Our target is a bacterial STAS/SEC14 domain-containing protein.

Target sequence: MKVTFESNQKYILVHAKGKIKPQAAKELFVRLLGFCTDKKIFKVIVDYRDVVGYPTIIDRLDYLKGVDAFHQTYLKLDMPKLRIAYVAPINLEITEPVVVDQREKLSFDSAATHDFESAKKWIMKEST

Starting binder: MSKIVKKALKALKKLVKLFIELLKDDDDDDDDDDDDEESFYEAMQSFLRILKKMYKKIAKKAQ

This is the structural model for those sequences.
Amino acid sequence: MKVTFESNQKYILVHAKGKIKPQAAKELFVRLLGFCTDKKIFKVIVDYRDVVGYPTIIDRLDYLKGVDAFHQTYLKLDMPKLRIAYVAPINLEITEPVVVDQREKLSFDSAATHDFESAKKWIMKEST
Amino acid sequence: MSKIVKKALKALKKLVKLFIELLKDDDDDDDDDDDDEESFYEAMQSFLRILKKMYKKIAKKAQ
């Protein structure tokens, strides 16, 4: 999976292409958090529209559990809360973050959409 | 101050453990892998930068 990072004064844009693997997604989370730390920008759009491969629901839940535990500990080090919007390919069924939240709450704000402009609007809203 | 620093160091140690657990070998190995090796290297570099920054914050509080 090949990844590029861009930033402006408001958010970080991550563009990915190639085959998405569970490990590559976990590695990407650490990379984007490092980029957030360096730039002091904690709003991120991850654009997955050009990736191939479809992670199972089990893979997605495992991903979220792992990155959430990492982010919880990151927050204890007096760091700002992360806000991530994922832009998924149109043919991938989006499971709302609610599926993950039914049994555990994420320590970061997250959303998924098929539409990049919707992700931009959501990322700029204030989190609670 | 010593209590605050001690808690911060404990959190830093846990972050290292969680990084190792997050990236340990439950990945698939499909052998098209030059991008995968570079991705892991970049993730490690990003993590080390996070650790360096946090260690500096803790050290500053200890002074």

All structures and binding outcomes here are predictions from computed models, and none was measured.

Let's begin with L15Y, in the binder's first helix. If you made this edit, predicted binding stayed about where it was. Leu15 had packed against the target's Phe70 and Thr73, and the larger tyrosine reached Tyr74 and Leu77 as well. Meanwhile, the binder's Lys14 lost touch with the target's Thr73. The wider reach brought no net gain, so the starting binder remained our baseline, the design to beat.

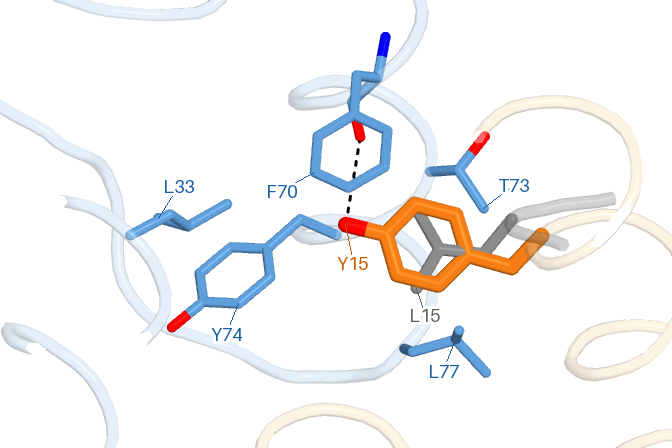
L15Y beside the target's Leu33, Phe70, Thr73, Tyr74 and Leu77, with the old side chain in gray, the new one in orange and target residues in blue. Throughout, dashed lines are the polar contacts of just the one model drawn; the description keeps to bonds found in a majority of the models.

The next design paired S39N with S46G, both in the second helix. According to the prediction, it bound better than the baseline. Ser39 had hydrogen-bonded to the target's Glu27, whereas asparagine bonded to the backbone of the target's Met1. Position 46 only grazed the target, before and after. Elsewhere, salt bridges formed from the binder's Asp35 and Glu42 to the target's Lys2 and Arg31, respectively. Those charge pairs may have helped, but we can't divide the credit between the edits. Both went into the new baseline.

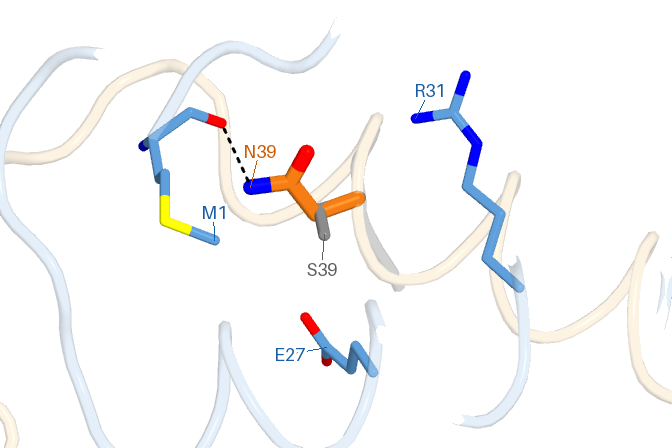
S39N with the target's Met1, Glu27 and Arg31.

Back in the first helix, we had L18T with F19I. So, this variant versus the baseline: it was predicted to bind more weakly. Leu18 had rested on the target's Ala69 and Phe70; threonine kept Phe70, gave up Ala69 and hydrogen-bonded to Thr73. Phe19 had spanned the target's Val30 and Phe70, while isoleucine reached only Phe70. A hydrogen bond apparently couldn't make up for thinner hydrophobic cover, though either edit could have been responsible. Neither was kept.

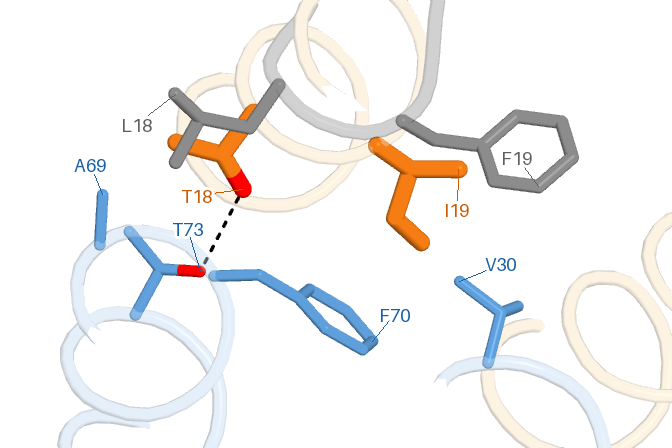
L18T and F19I with the target's Val30, Ala69, Phe70 and Thr73.

Then came A8K, early in the same helix. Its expected effect on affinity was essentially none. Ala8 had only brushed the target's Leu77. Lysine packed against that leucine, hydrogen-bonded to the backbone of the target's Lys76 and formed a salt bridge with Asp78. That sounds attractive, but at an exposed edge such bonds compete with water and restrain a flexible side chain, which may have cancelled the gain. The baseline stood.

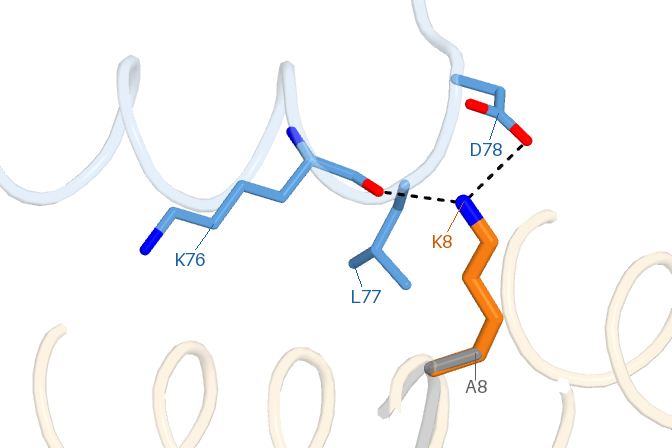
A8K with the target's Lys76, Leu77 and Asp78.

One turn along was A11L. For this variant, predicted affinity was similar to the baseline's. Ala11 had touched the target's Lys76, and leucine added Leu77. Farther off, the binder's Lys57 gained a salt bridge to the target's Asp78, while the one from binder Asp35 to target Lys2 disappeared. There seemed to be room for leucine but no reward, and alanine stayed.

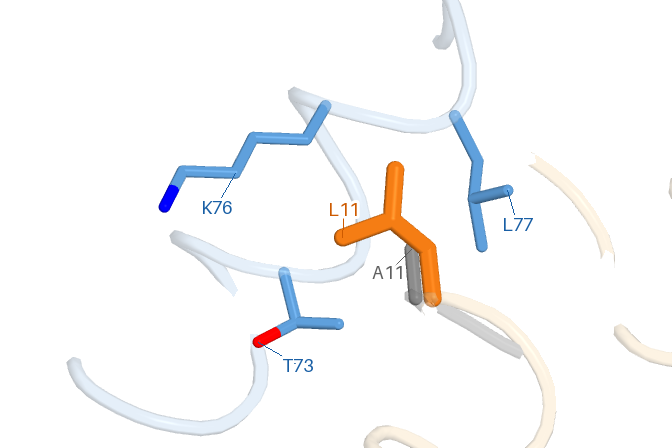
A11L with the target's Thr73, Lys76 and Leu77.

Now to the loop between the helices, and D25P. With this edit, the modelled interaction was about as strong as before. Asp25 had no lasting contact with the target, and proline just skimmed the target's Gln23. The binder's Phe19 also slipped off the target's Phe70, at no evident cost. Proline restricts a backbone, but this loop position seemed indifferent, and the edit was left behind.

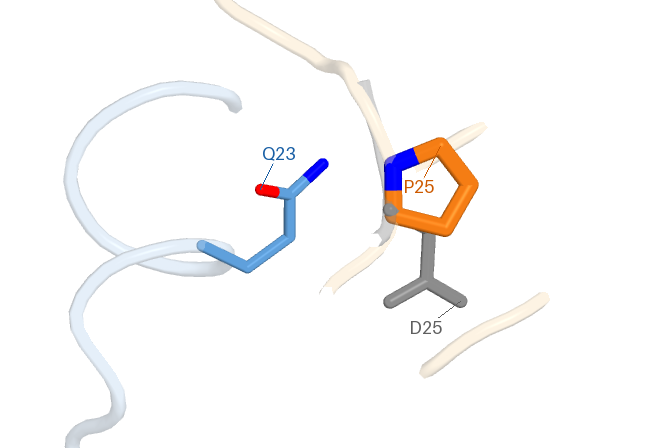
D25P with the target's Gln23.

At the end of the first helix we had L23W. If you made this edit, predicted binding went down. Leu23 had packed on the target's Glu27 and made a backbone hydrogen bond with its Gln23. Tryptophan packed on both and hydrogen-bonded to Glu27, but the backbone bond was gone, and the binder's Leu22 lost the target's Val67. Perhaps the big ring disturbed how the helix end sat. We kept leucine.

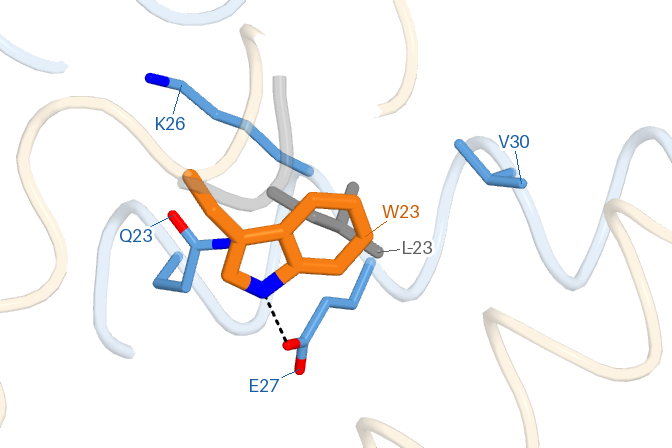
L23W with the target's Gln23, Lys26, Glu27 and Val30.

Another design combined L22K in the first helix with F40W in the second. The prediction had it binding far worse than the baseline. Leu22 had nestled against the target's Lys26, Gly66 and Val67; lysine left them all for Gln23. Tryptophan packed on the target's Glu27, which Phe40 had hardly reached. The binder's Phe19 and Leu23 lost contacts too. A positive charge would plausibly be unwelcome in a nonpolar niche beside a target lysine, but this pair alone couldn't assign blame. Both edits were dropped.

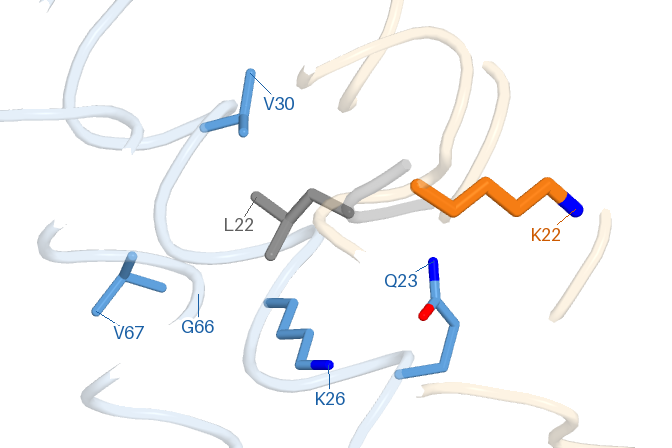
L22K with the target's Gln23, Lys26, Val30, Gly66 and Val67.

Next was L22S by itself. So, serine versus the baseline: predicted binding was far weaker. The leucine's packing on the target's Lys26, Gly66 and Val67 vanished, leaving only a faint touch on Gln23. Again, binder Phe19 came off target Phe70, and binder Leu23 off target Glu27. Serine has no charge, so the likely problem it shared with lysine was the loss of a hydrophobic anchor that also held its neighbours in place. Leu22 stayed.

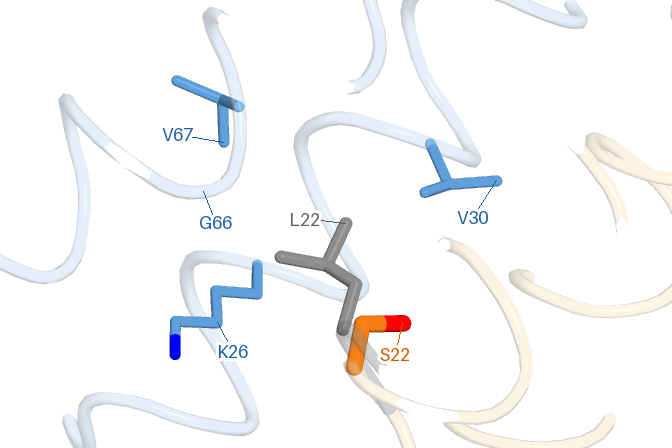
L22S with the target's Lys26, Val30, Gly66 and Val67.

Then we had L22N together with G46F. The expected effect on affinity was severely detrimental. The model couldn't place this binder reliably, so there were no new contacts to read. Asparagine is about leucine's size but polar, which fits the anchor idea. However, phenylalanine could also have crowded the target's Val30, Arg31 and Gly34, which lay close to the binder's Gly46. Neither edit went forward.

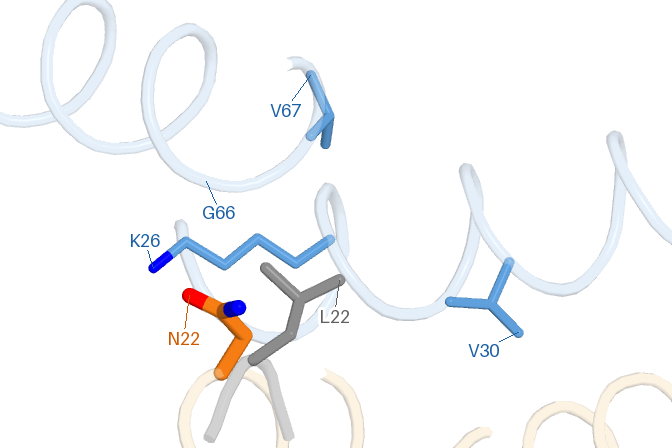
L22N with the target's Lys26, Val30, Gly66 and Val67.

D31E took us back to the loop. This variant's computed affinity was about level with the baseline's. Asp31 had formed a salt bridge with the target's Lys21, while the longer glutamate scarcely met it. That particular bridge seemed dispensable, perhaps because the loop remained rich in negative charge. The baseline was unchanged.

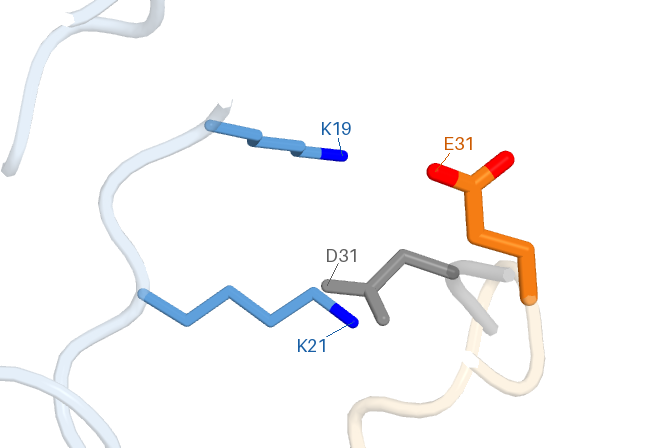
D31E with the target's Lys19 and Lys21.

In the second helix came A43Y. Due to this edit, the predicted interaction was badly undermined. Ala43 had sat against the target's Glu27, and tyrosine extended to Val30 as well. But the binder's Phe19 lost both Val30 and Phe70 on the target, and the binder's Leu22 lost Val67. The ring probably intruded on space that the first helix needed, so one residue's gain came at its neighbours' expense. Alanine stayed.

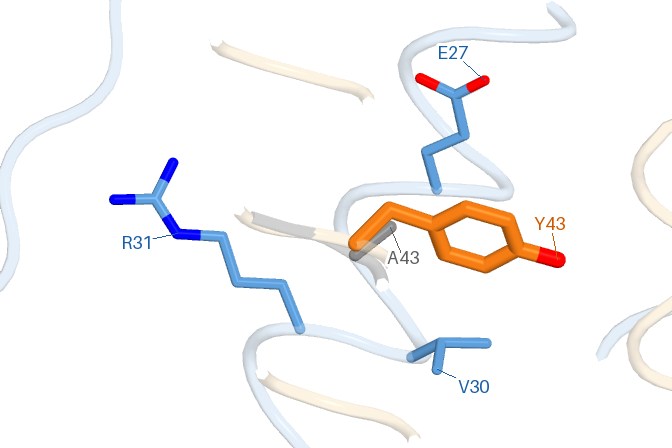
A43Y with the target's Glu27, Val30 and Arg31.

One turn earlier was F40L. If you made this swap, modelled binding hardly moved. Phenylalanine and leucine alike only grazed the target's Glu27, suggesting that the ring contributed little. Notice that the binder's Leu22 lost the target's Val67 here too, so that loss alone is unlikely to explain the tryptophan at 23 or the tyrosine at 43. We stayed with the baseline.

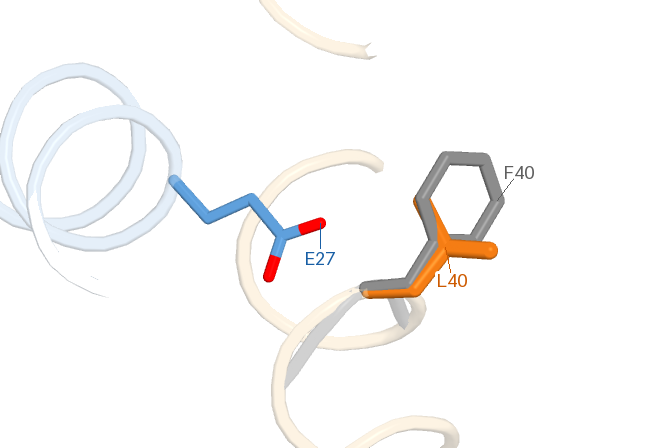
F40L with the target's Glu27.

Farther along the second helix we had M54A. According to the prediction, this variant bound better than the baseline. Met54 had packed on the target's Tyr74 and Leu77, and alanine kept only Leu77. Yet the binder's Leu12 now reached that same leucine, and the binder's Lys57 packed against the target's Asp78. Removing a long side chain may have let the helices settle more comfortably, although the contacts don't establish that. This design became the baseline.

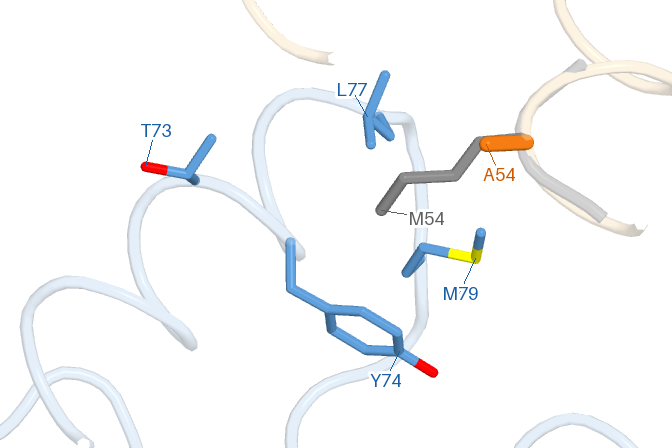
M54A with the target's Thr73, Tyr74, Leu77 and Met79.

Close by was K57V. So, valine versus the new baseline: they were predicted to bind about the same. Lys57 had made a salt bridge with the target's Asp78, hydrogen-bonded to its backbone and packed on both it and Met79. Valine kept only the packing on Asp78, and the binder's Leu12 left the target's Leu77. As with the lysine at position 8, pairing with Asp78 seemed worth little. The edit wasn't adopted.

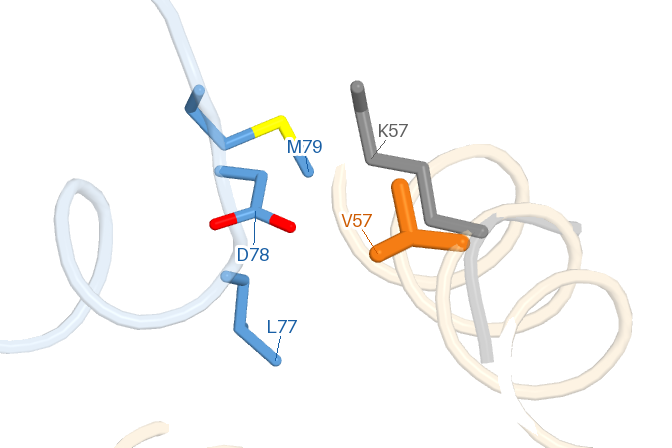
K57V with the target's Leu77, Asp78 and Met79.

A11L then returned, this time with alanine at 54. Once again, no real effect on affinity was expected. Ala11 had touched the target's Leu77, and leucine covered both Lys76 and Leu77, but the binder's Leu12 and Ala54 lost their hold on Leu77. It looked like a trade of contacts around one target residue, and the baseline held.

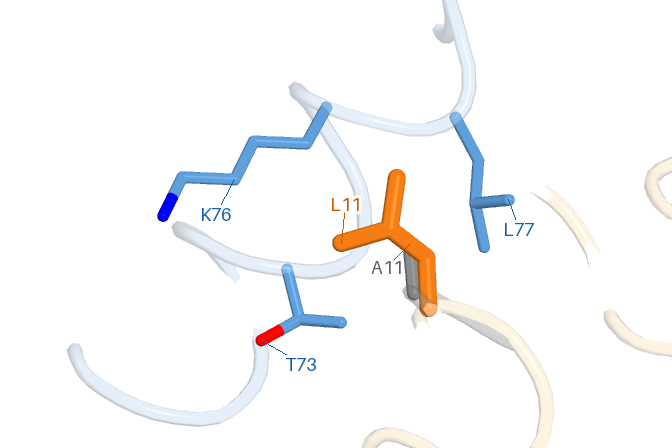
A11L with the target's Thr73, Lys76 and Leu77.

That left the best design carrying S39N, S46G and M54A. It was predicted to bind far better than the starting binder, with a confidently modelled interface.

Final binder: MSKIVKKALKALKKLVKLFIELLKDDDDDDDDDDDDEENFYEAMQGFLRILKKAYKKIAKKAQ

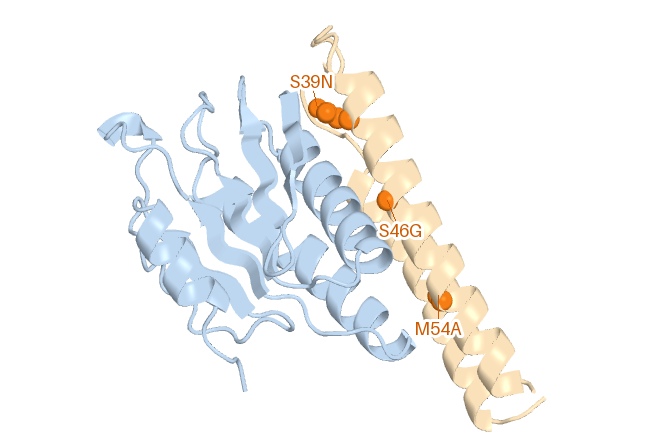
The whole final complex, with the target in pale blue, the binder in pale orange and the side chains that differ from the start as orange spheres.

So what does this target want? The predictions favor a hydrophobic face laid across its helices. The clearest requirement was at binder position 22, where leucine met the target's Lys26, Gly66 and Val67, and every design with a polar or charged replacement fared far worse. The binder's Leu15, Leu18, Phe19, Phe47 and Ile50 gathered around the target's Phe70. Of these, 18 and 19 are best kept large and nonpolar, on the evidence of one paired change, while 47 and 50 went untested.

Beside that core, the predictions favor restraint: alanine at binder positions 43 and 54, leucine over tryptophan at 23, and asparagine at 39 with glycine at 46, taken as a pair. Acidic binder residues suited the target's Lys2, Lys21 and Arg31, though no single salt bridge was shown to be essential. Binder positions 8, 11, 15, 25, 31, 40 and 57 tolerated the edits tried without improving. Avoid making the anchor at 22 polar, avoid bulky rings at 23 and 43, and don't assume that a side chain touching more of the target will improve predicted binding.